# Side-chain swaps in a nanobody against FliT

The surface this nanobody covers is a helical face of the flagellar protein FliT from Rhodospirillales, where a hydrophobic strip is bordered by acidic and polar side chains. Nothing here is measured: the structures and the outcomes are all computed predictions.

Target sequence: MTKFEELQEQIIHLSQQIALANSTIKSGGDFDMTDLPKVTDFLCQELQNLPAAERAKLSSKLLALIEELDNLTITINSNLDKVRVEIKETTSHNKAARAYTSANISGKK

Starting nanobody: DVQLVESGGGLVQPGGSLRLSCAASESTISGYTLAWYRQGPGEQRELVAVIFSNGFTLYADSVKGRFTISRDNAKNMVYLLMSNLRPEDTAVYYCNRLFHGPWGQGTQVTVSS

Residues are numbered sequentially along each chain, not by an antibody scheme. At the start, the binder's CDR2 residues Phe52, Phe56 and Leu58 cover the area around target Cys44, Gln48 and Leu63, while Leu98 and Phe99 in CDR3 meet target Ile66. From the framework, Tyr37 and the Leu47 backbone hydrogen-bond to target Asp70 and Glu67, respectively. Each mutant is built on the current lead, the best design so far, and compared with it.

## Phe99Met

This CDR3 swap is expected to hurt badly. Binder Phe99 rests against target Pro37, Ile66, Leu69 and Asp70, and its backbone hydrogen-bonds to Asp70. With methionine, no reliable binding mode emerges, perhaps because a flexible chain fills the ring's space poorly in this arrangement.

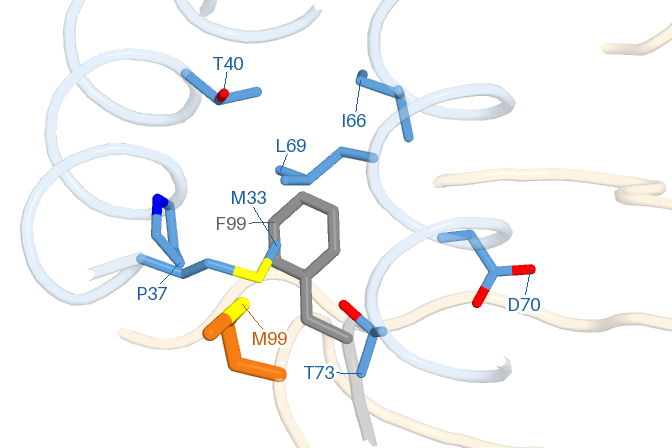
Phe99Met, with the old side chain gray, the new one orange, and target residues including Pro37, Leu69 and Asp70 blue. Throughout, dashed lines are the polar contacts of just the one model drawn; a bond that most other predictions lack is treated as absent in the text.

## Phe99Ser

Serine at the same position is also expected to hurt severely. It removes the ring that covers target Pro37 and Leu69, and the binder's placement becomes uncertain. Presumably nothing else in this design makes up for the lost hydrophobic surface.

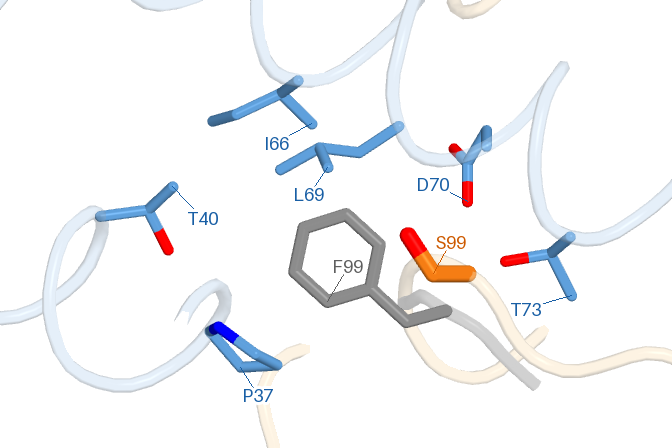
Phe99Ser laid onto the earlier pose, near target Pro37, Ile66 and Leu69.

## Gly101Ala

Gly101Ala in CDR3 is expected to make little difference, so it is not kept. Glycine only grazes target Asn77, whereas alanine sits against it. One methyl group on a polar residue at the rim probably adds little.

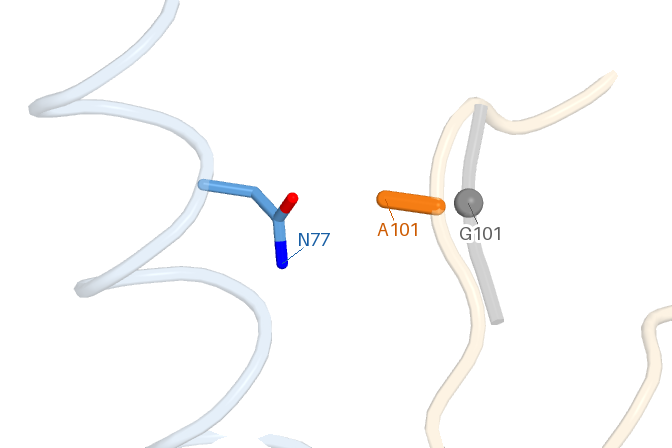
Gly101Ala beside target Asn77.

## Leu58Gly + Leu98Ile

Together, these swaps are expected to hurt greatly. Binder Leu58 lies against target Ser59, Leu62 and Leu63, and binder Leu98 against Ile66, but the mutant cannot be placed reliably. Glycine deletes a hydrophobic side chain and isoleucine moves a branch toward the backbone, so either could be responsible.

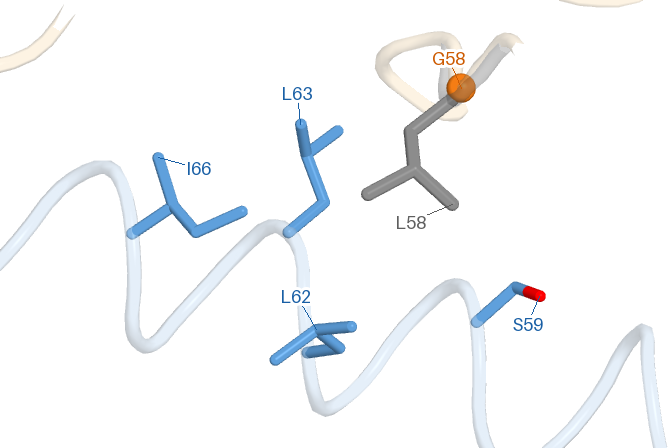
Leu58Gly laid onto the earlier pose, with target Ser59, Leu62, Leu63 and Ile66.

## Thr33Gly

Removing this CDR1 side chain is expected to hurt. Threonine brushes target Asp41, while glycine keeps no steady contact. The binder also loses Asp61's hydrogen bond to target Ser60 and Leu98's contact with target Ile66, which suggests that the effect spreads beyond the loop.

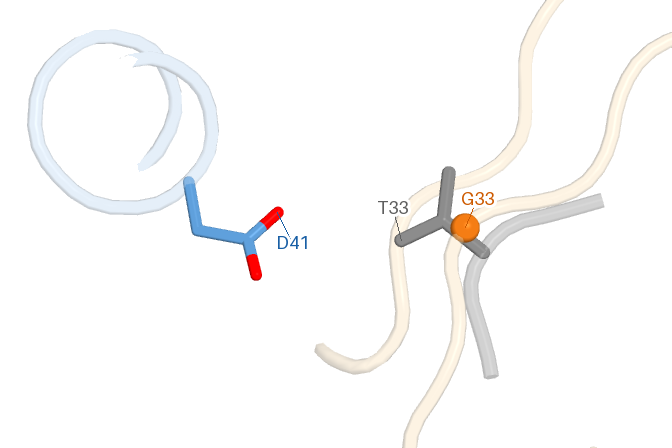
Thr33Gly beside target Asp41.

## Asn54Asp + Phe56Tyr

This CDR2 pair is expected to be roughly neutral and is not carried forward. Binder Asn54 only skims target Gln45 and Gln48, whereas aspartate contacts Gln48 and forms a salt bridge with Arg55. Tyrosine keeps the old ring's contact with target Arg55 but loses Cys44 and Gln48. Gains and losses may cancel, though the binder also sits differently.

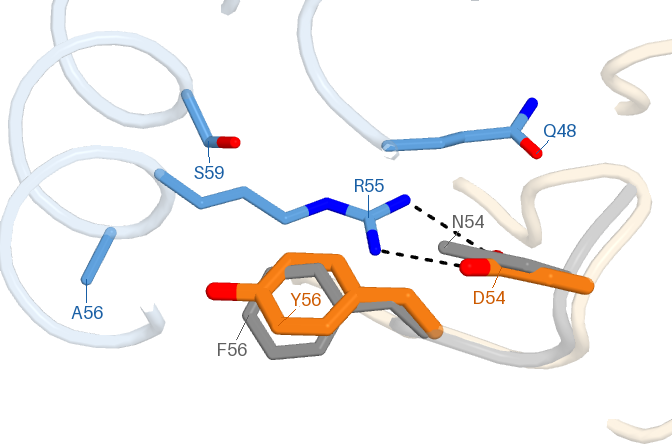
Asn54Asp + Phe56Tyr near target Gln48 and Arg55, with the old binder laid onto the new pose.

## Thr33Ile

Thr33Ile is expected to help, and this mutant becomes the current lead. Where threonine hardly reaches target Asp41, isoleucine presses against Pro37, Thr40 and Asp41, so its larger nonpolar side chain probably fills a gap along that helix. Elsewhere, binder Phe52 gains target Thr40, Phe56 gains target Leu47, and Asn54 hydrogen-bonds to target Gln48. Binder Tyr37 and Phe99 give up packing against target Asp70 and Ile66, respectively.

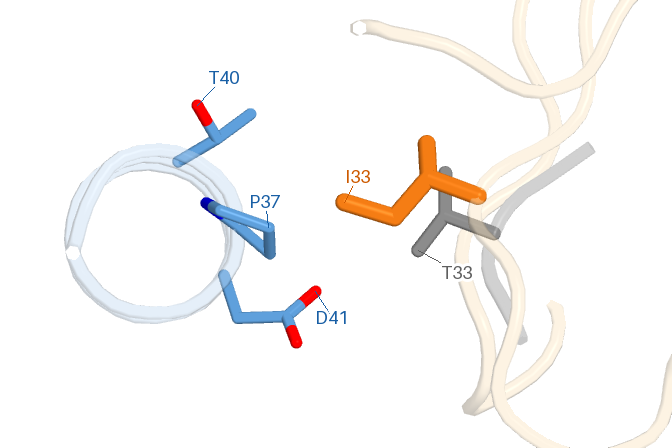
Thr33Ile with target Pro37, Thr40 and Asp41.

## Phe56Asp + Phe99Trp

Replacing these two phenylalanines is expected to hurt badly. In the current lead, Phe56 covers target Cys44, Leu47, Gln48 and Arg55, while Phe99 covers target Leu36, Pro37, Thr40, Leu69, Asp70 and Thr73. The mutant has no dependable fit. Aspartate may put charge on a partly nonpolar patch, tryptophan may be too bulky, or both.

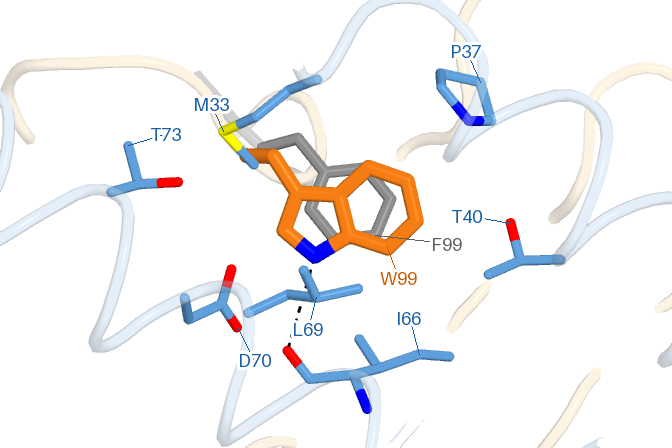
Phe99Trp among target Pro37, Thr40, Leu69 and Thr73.

## Phe56Ile + Leu58Gln

This double swap in CDR2 is expected to hurt a great deal. The binder loses the ring over target Cys44 and Leu47, and the leucine against target Ser59 and Leu62 becomes polar. The resulting complex is uncertain, plausibly because the loop's hydrophobic face is disrupted.

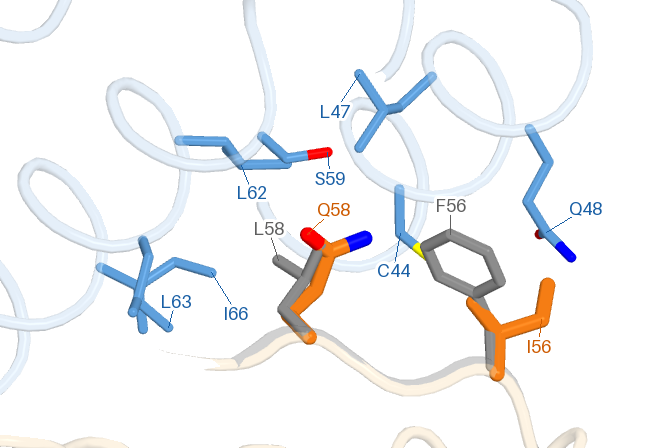
Phe56Ile + Leu58Gln laid onto the earlier pose, near target Cys44, Leu47 and Leu62.

## Phe56Gln + Leu98His

These two swaps are expected to hurt severely. Binder Phe56 covers target Cys44 and Leu47, and binder Leu98 meets Ile66 and Asp70. Both replacements are more polar and probably costlier to bury, but the mutant cannot be positioned well enough to show new contacts.

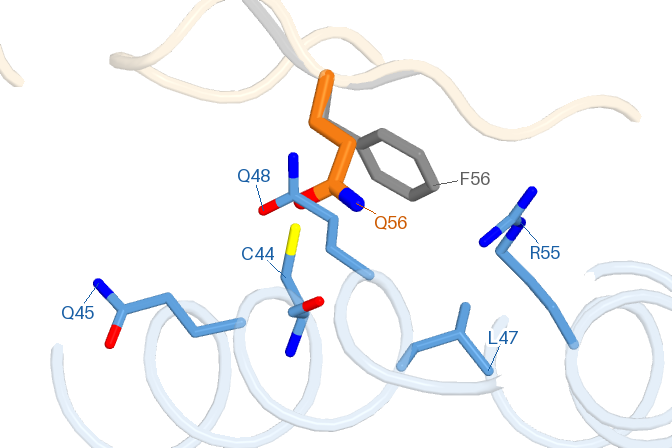
Phe56Gln laid onto the earlier pose, with target Cys44, Leu47 and Gln48.

## Phe99Ser in the Ile33 background

On the current lead, Phe99Ser is again expected to hurt greatly. The ring's broad packing and the backbone hydrogen bond to target Asp70 give way to glancing contacts with target Met33, Pro37, Leu69 and Thr73. Binder Tyr37 regains its packing on Asp70, but the CDR2 contacts that arrived with Ile33 disappear, suggesting a wider loosening.

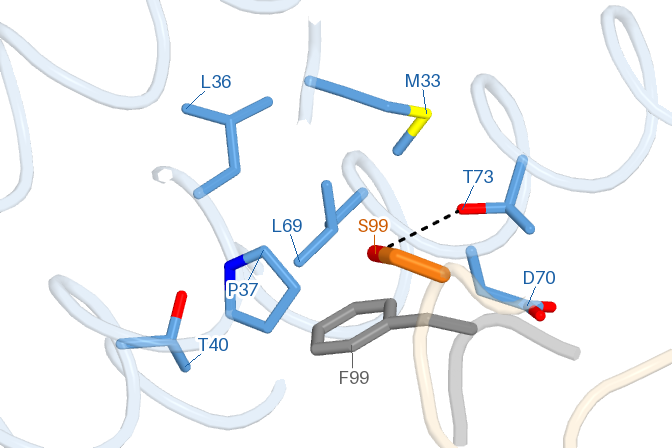
Phe99Ser with target Met33, Pro37, Leu69 and Thr73.

## Phe99Leu

Leucine here is expected to hurt badly too. No convincing arrangement replaces the ring's contacts around target Pro37 and Leu69. Hydrophobic character alone seems insufficient to stand in for phenylalanine in this setting.

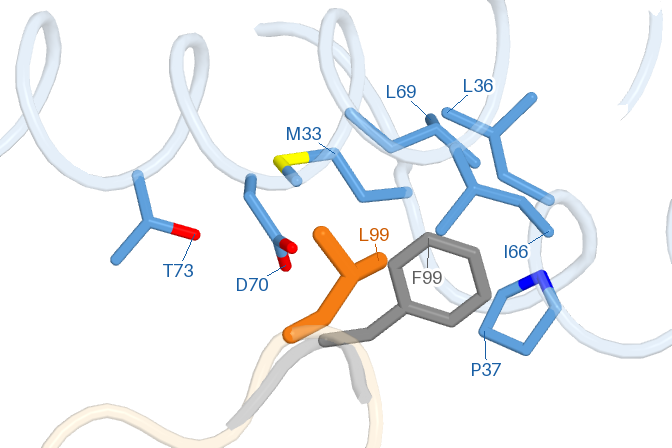
Phe99Leu near target Leu36, Pro37 and Leu69.

## Phe52Thr + Phe99Ser

This combination is expected to help, and both swaps enter the current lead. Binder Phe52 contacts target Thr40, Cys44 and Ile66, whereas threonine meets Cys44 and Gln45. Binder Ser99 retains only the backbone hydrogen bond to target Asp70.

The binder shifts: its Val50 reaches target Ile66, Tyr37 settles against target Asp70, and the Ser53 backbone hydrogen-bonds to target Asp41. It loses the contacts of Ile33, Asn54 and Leu58 with target Thr40, Gln48 and Ser59, respectively. Since Phe99Ser alone fares so poorly on the same lead, the smaller residue at 52 probably permits a seating that no longer needs the ring at 99. Phe52Thr is not tested alone.

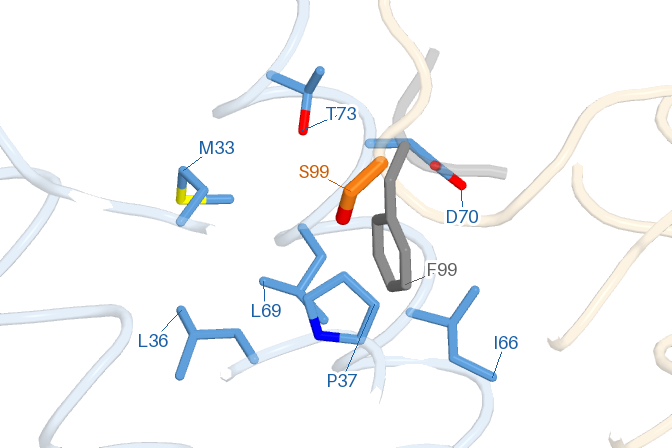
Phe99Ser from the paired swap, with target Pro37, Leu69 and Asp70.

## Phe56Ser + His100Gly

This mutant is expected to hurt the design severely. Binder Phe56 still covers target Cys44, Leu47 and Gln48, while His100 in CDR3 only grazes target Thr73. With both trimmed, no reliable complex emerges. Losing the ring is the likelier cause, although glycine could also loosen CDR3.

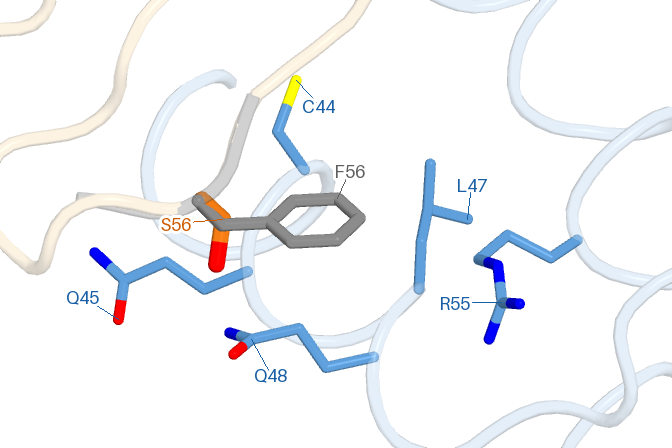
Phe56Ser laid onto the earlier pose, near target Cys44, Leu47 and Gln48.

## Val50Tyr

Enlarging this CDR2 residue is expected to hurt greatly. Valine sits against target Ile66, and with tyrosine the binder's position becomes doubtful. There is probably too little room for a ring at the center of the interface.

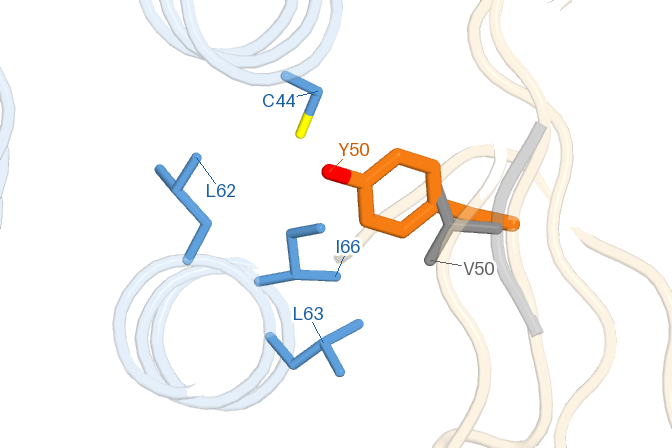
Val50Tyr laid onto the earlier pose, with target Cys44, Leu62, Leu63 and Ile66.

## Ser53Tyr + Ser99Gly

Swapping these two serines is expected to hurt badly. Binder Ser53 hydrogen-bonds to target Asp41 and Gln45, and the Ser99 backbone to target Asp70. The mutant finds no clear seating. Tyrosine may crowd a snug polar site, while glycine may make CDR3 too mobile.

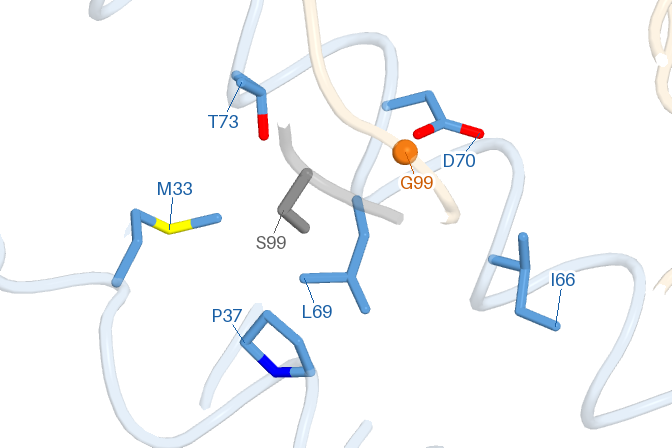
Ser99Gly laid onto the earlier pose, near target Pro37, Leu69 and Asp70.

## Ile33Met + Tyr59Phe

The pair is expected to help, and both swaps are carried forward. Binder Ile33 now contacts only target Asp41, whereas methionine also reaches Cys44 and Ile66. Position 59 in CDR2 just brushes target Leu63 with either ring. Binder Tyr37 gains target Glu67, Val50 gains target Leu63, and Asn96 hydrogen-bonds to target Asp70. Methionine's reach into the hydrophobic strip is a plausible explanation, but the two swaps are not separated.

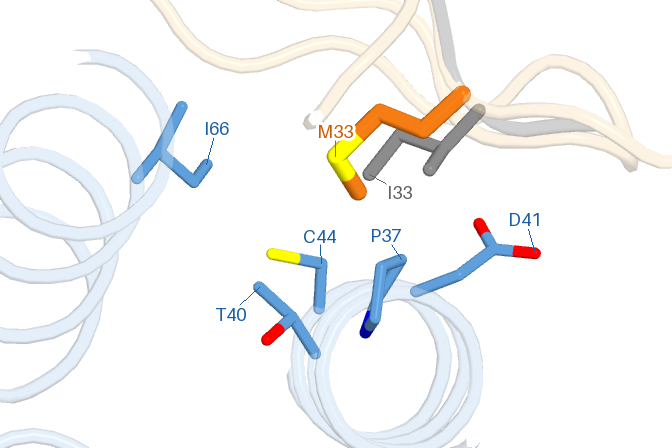
Ile33Met with target Asp41, Cys44 and Ile66.

## Gly31Arg + Thr52Asn

These swaps are expected to hurt a great deal. Binder Gly31 in CDR1 skims target Asp41, and Thr52 rests on target Cys44 and Gln45. Although arginine could in principle pair with Asp41, the mutant has no trustworthy placement. Arginine's bulk or the loss of threonine's methyl group may be responsible.

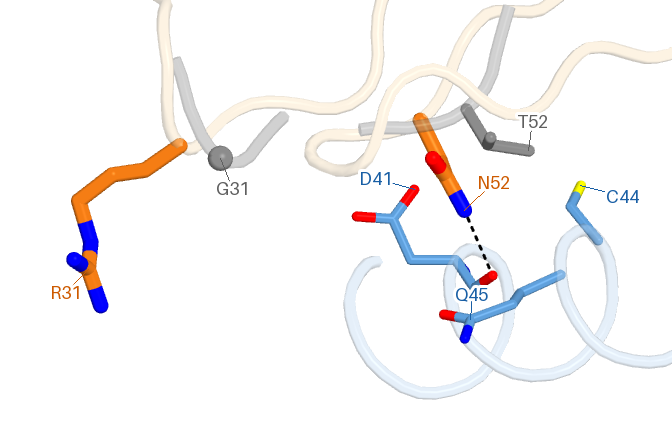
Gly31Arg + Thr52Asn near target Asp41, Cys44 and Gln45.

## The final design: Thr33Met + Phe52Thr + Tyr59Phe + Phe99Ser

The best design overall carries these four changes and is predicted to be far better than the start, with a confidently modelled interface.

Final sequence: DVQLVESGGGLVQPGGSLRLSCAASESTISGYMLAWYRQGPGEQRELVAVITSNGFTLFADSVKGRFTISRDNAKNMVYLLMSNLRPEDTAVYYCNRLSHGPWGQGTQVTVSS

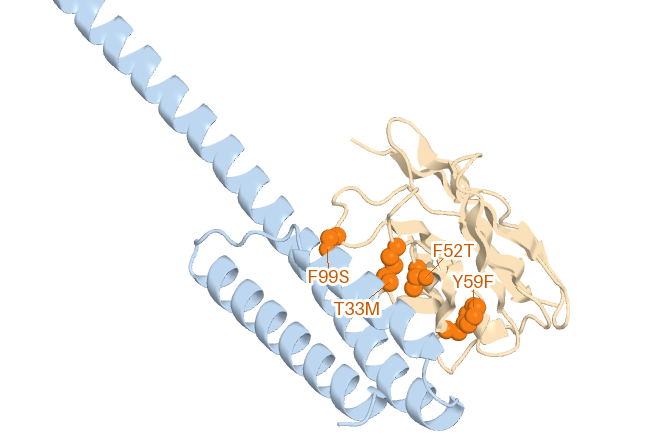
The final complex, with the target pale blue, the binder pale orange, and side chains that differ from the start as orange spheres.

## What this target wants from a binder

The predictions favor nonpolar cover over target Cys44, Leu47, Leu63 and Ile66. The binder supplies it with a long side chain at 33, a compact valine at 50, phenylalanine at 56, and leucines at 47, 58 and 98. In the final design, binder Leu98 also covers target Pro37, Thr40 and Leu69, which Phe99 contacts in an earlier lead.

Around that strip, the models favor neutral hydrogen-bonding groups. Binder Ser53 and Asn54 engage the target's Asp41 and Gln45 edge, while binder Tyr37, Asn96 and the backbone at 99 converge on target Asp70.

Binder positions 52 and 99 are best treated together, since serine at 99 is favored only alongside threonine at 52. The predictions argue against replacing Phe99 alone, against glycine at 33, and against a bulky ring at 50. Small or polar replacements at 56 and 58 and bulk at 53 also look unfavorable, though that evidence comes only from paired swaps.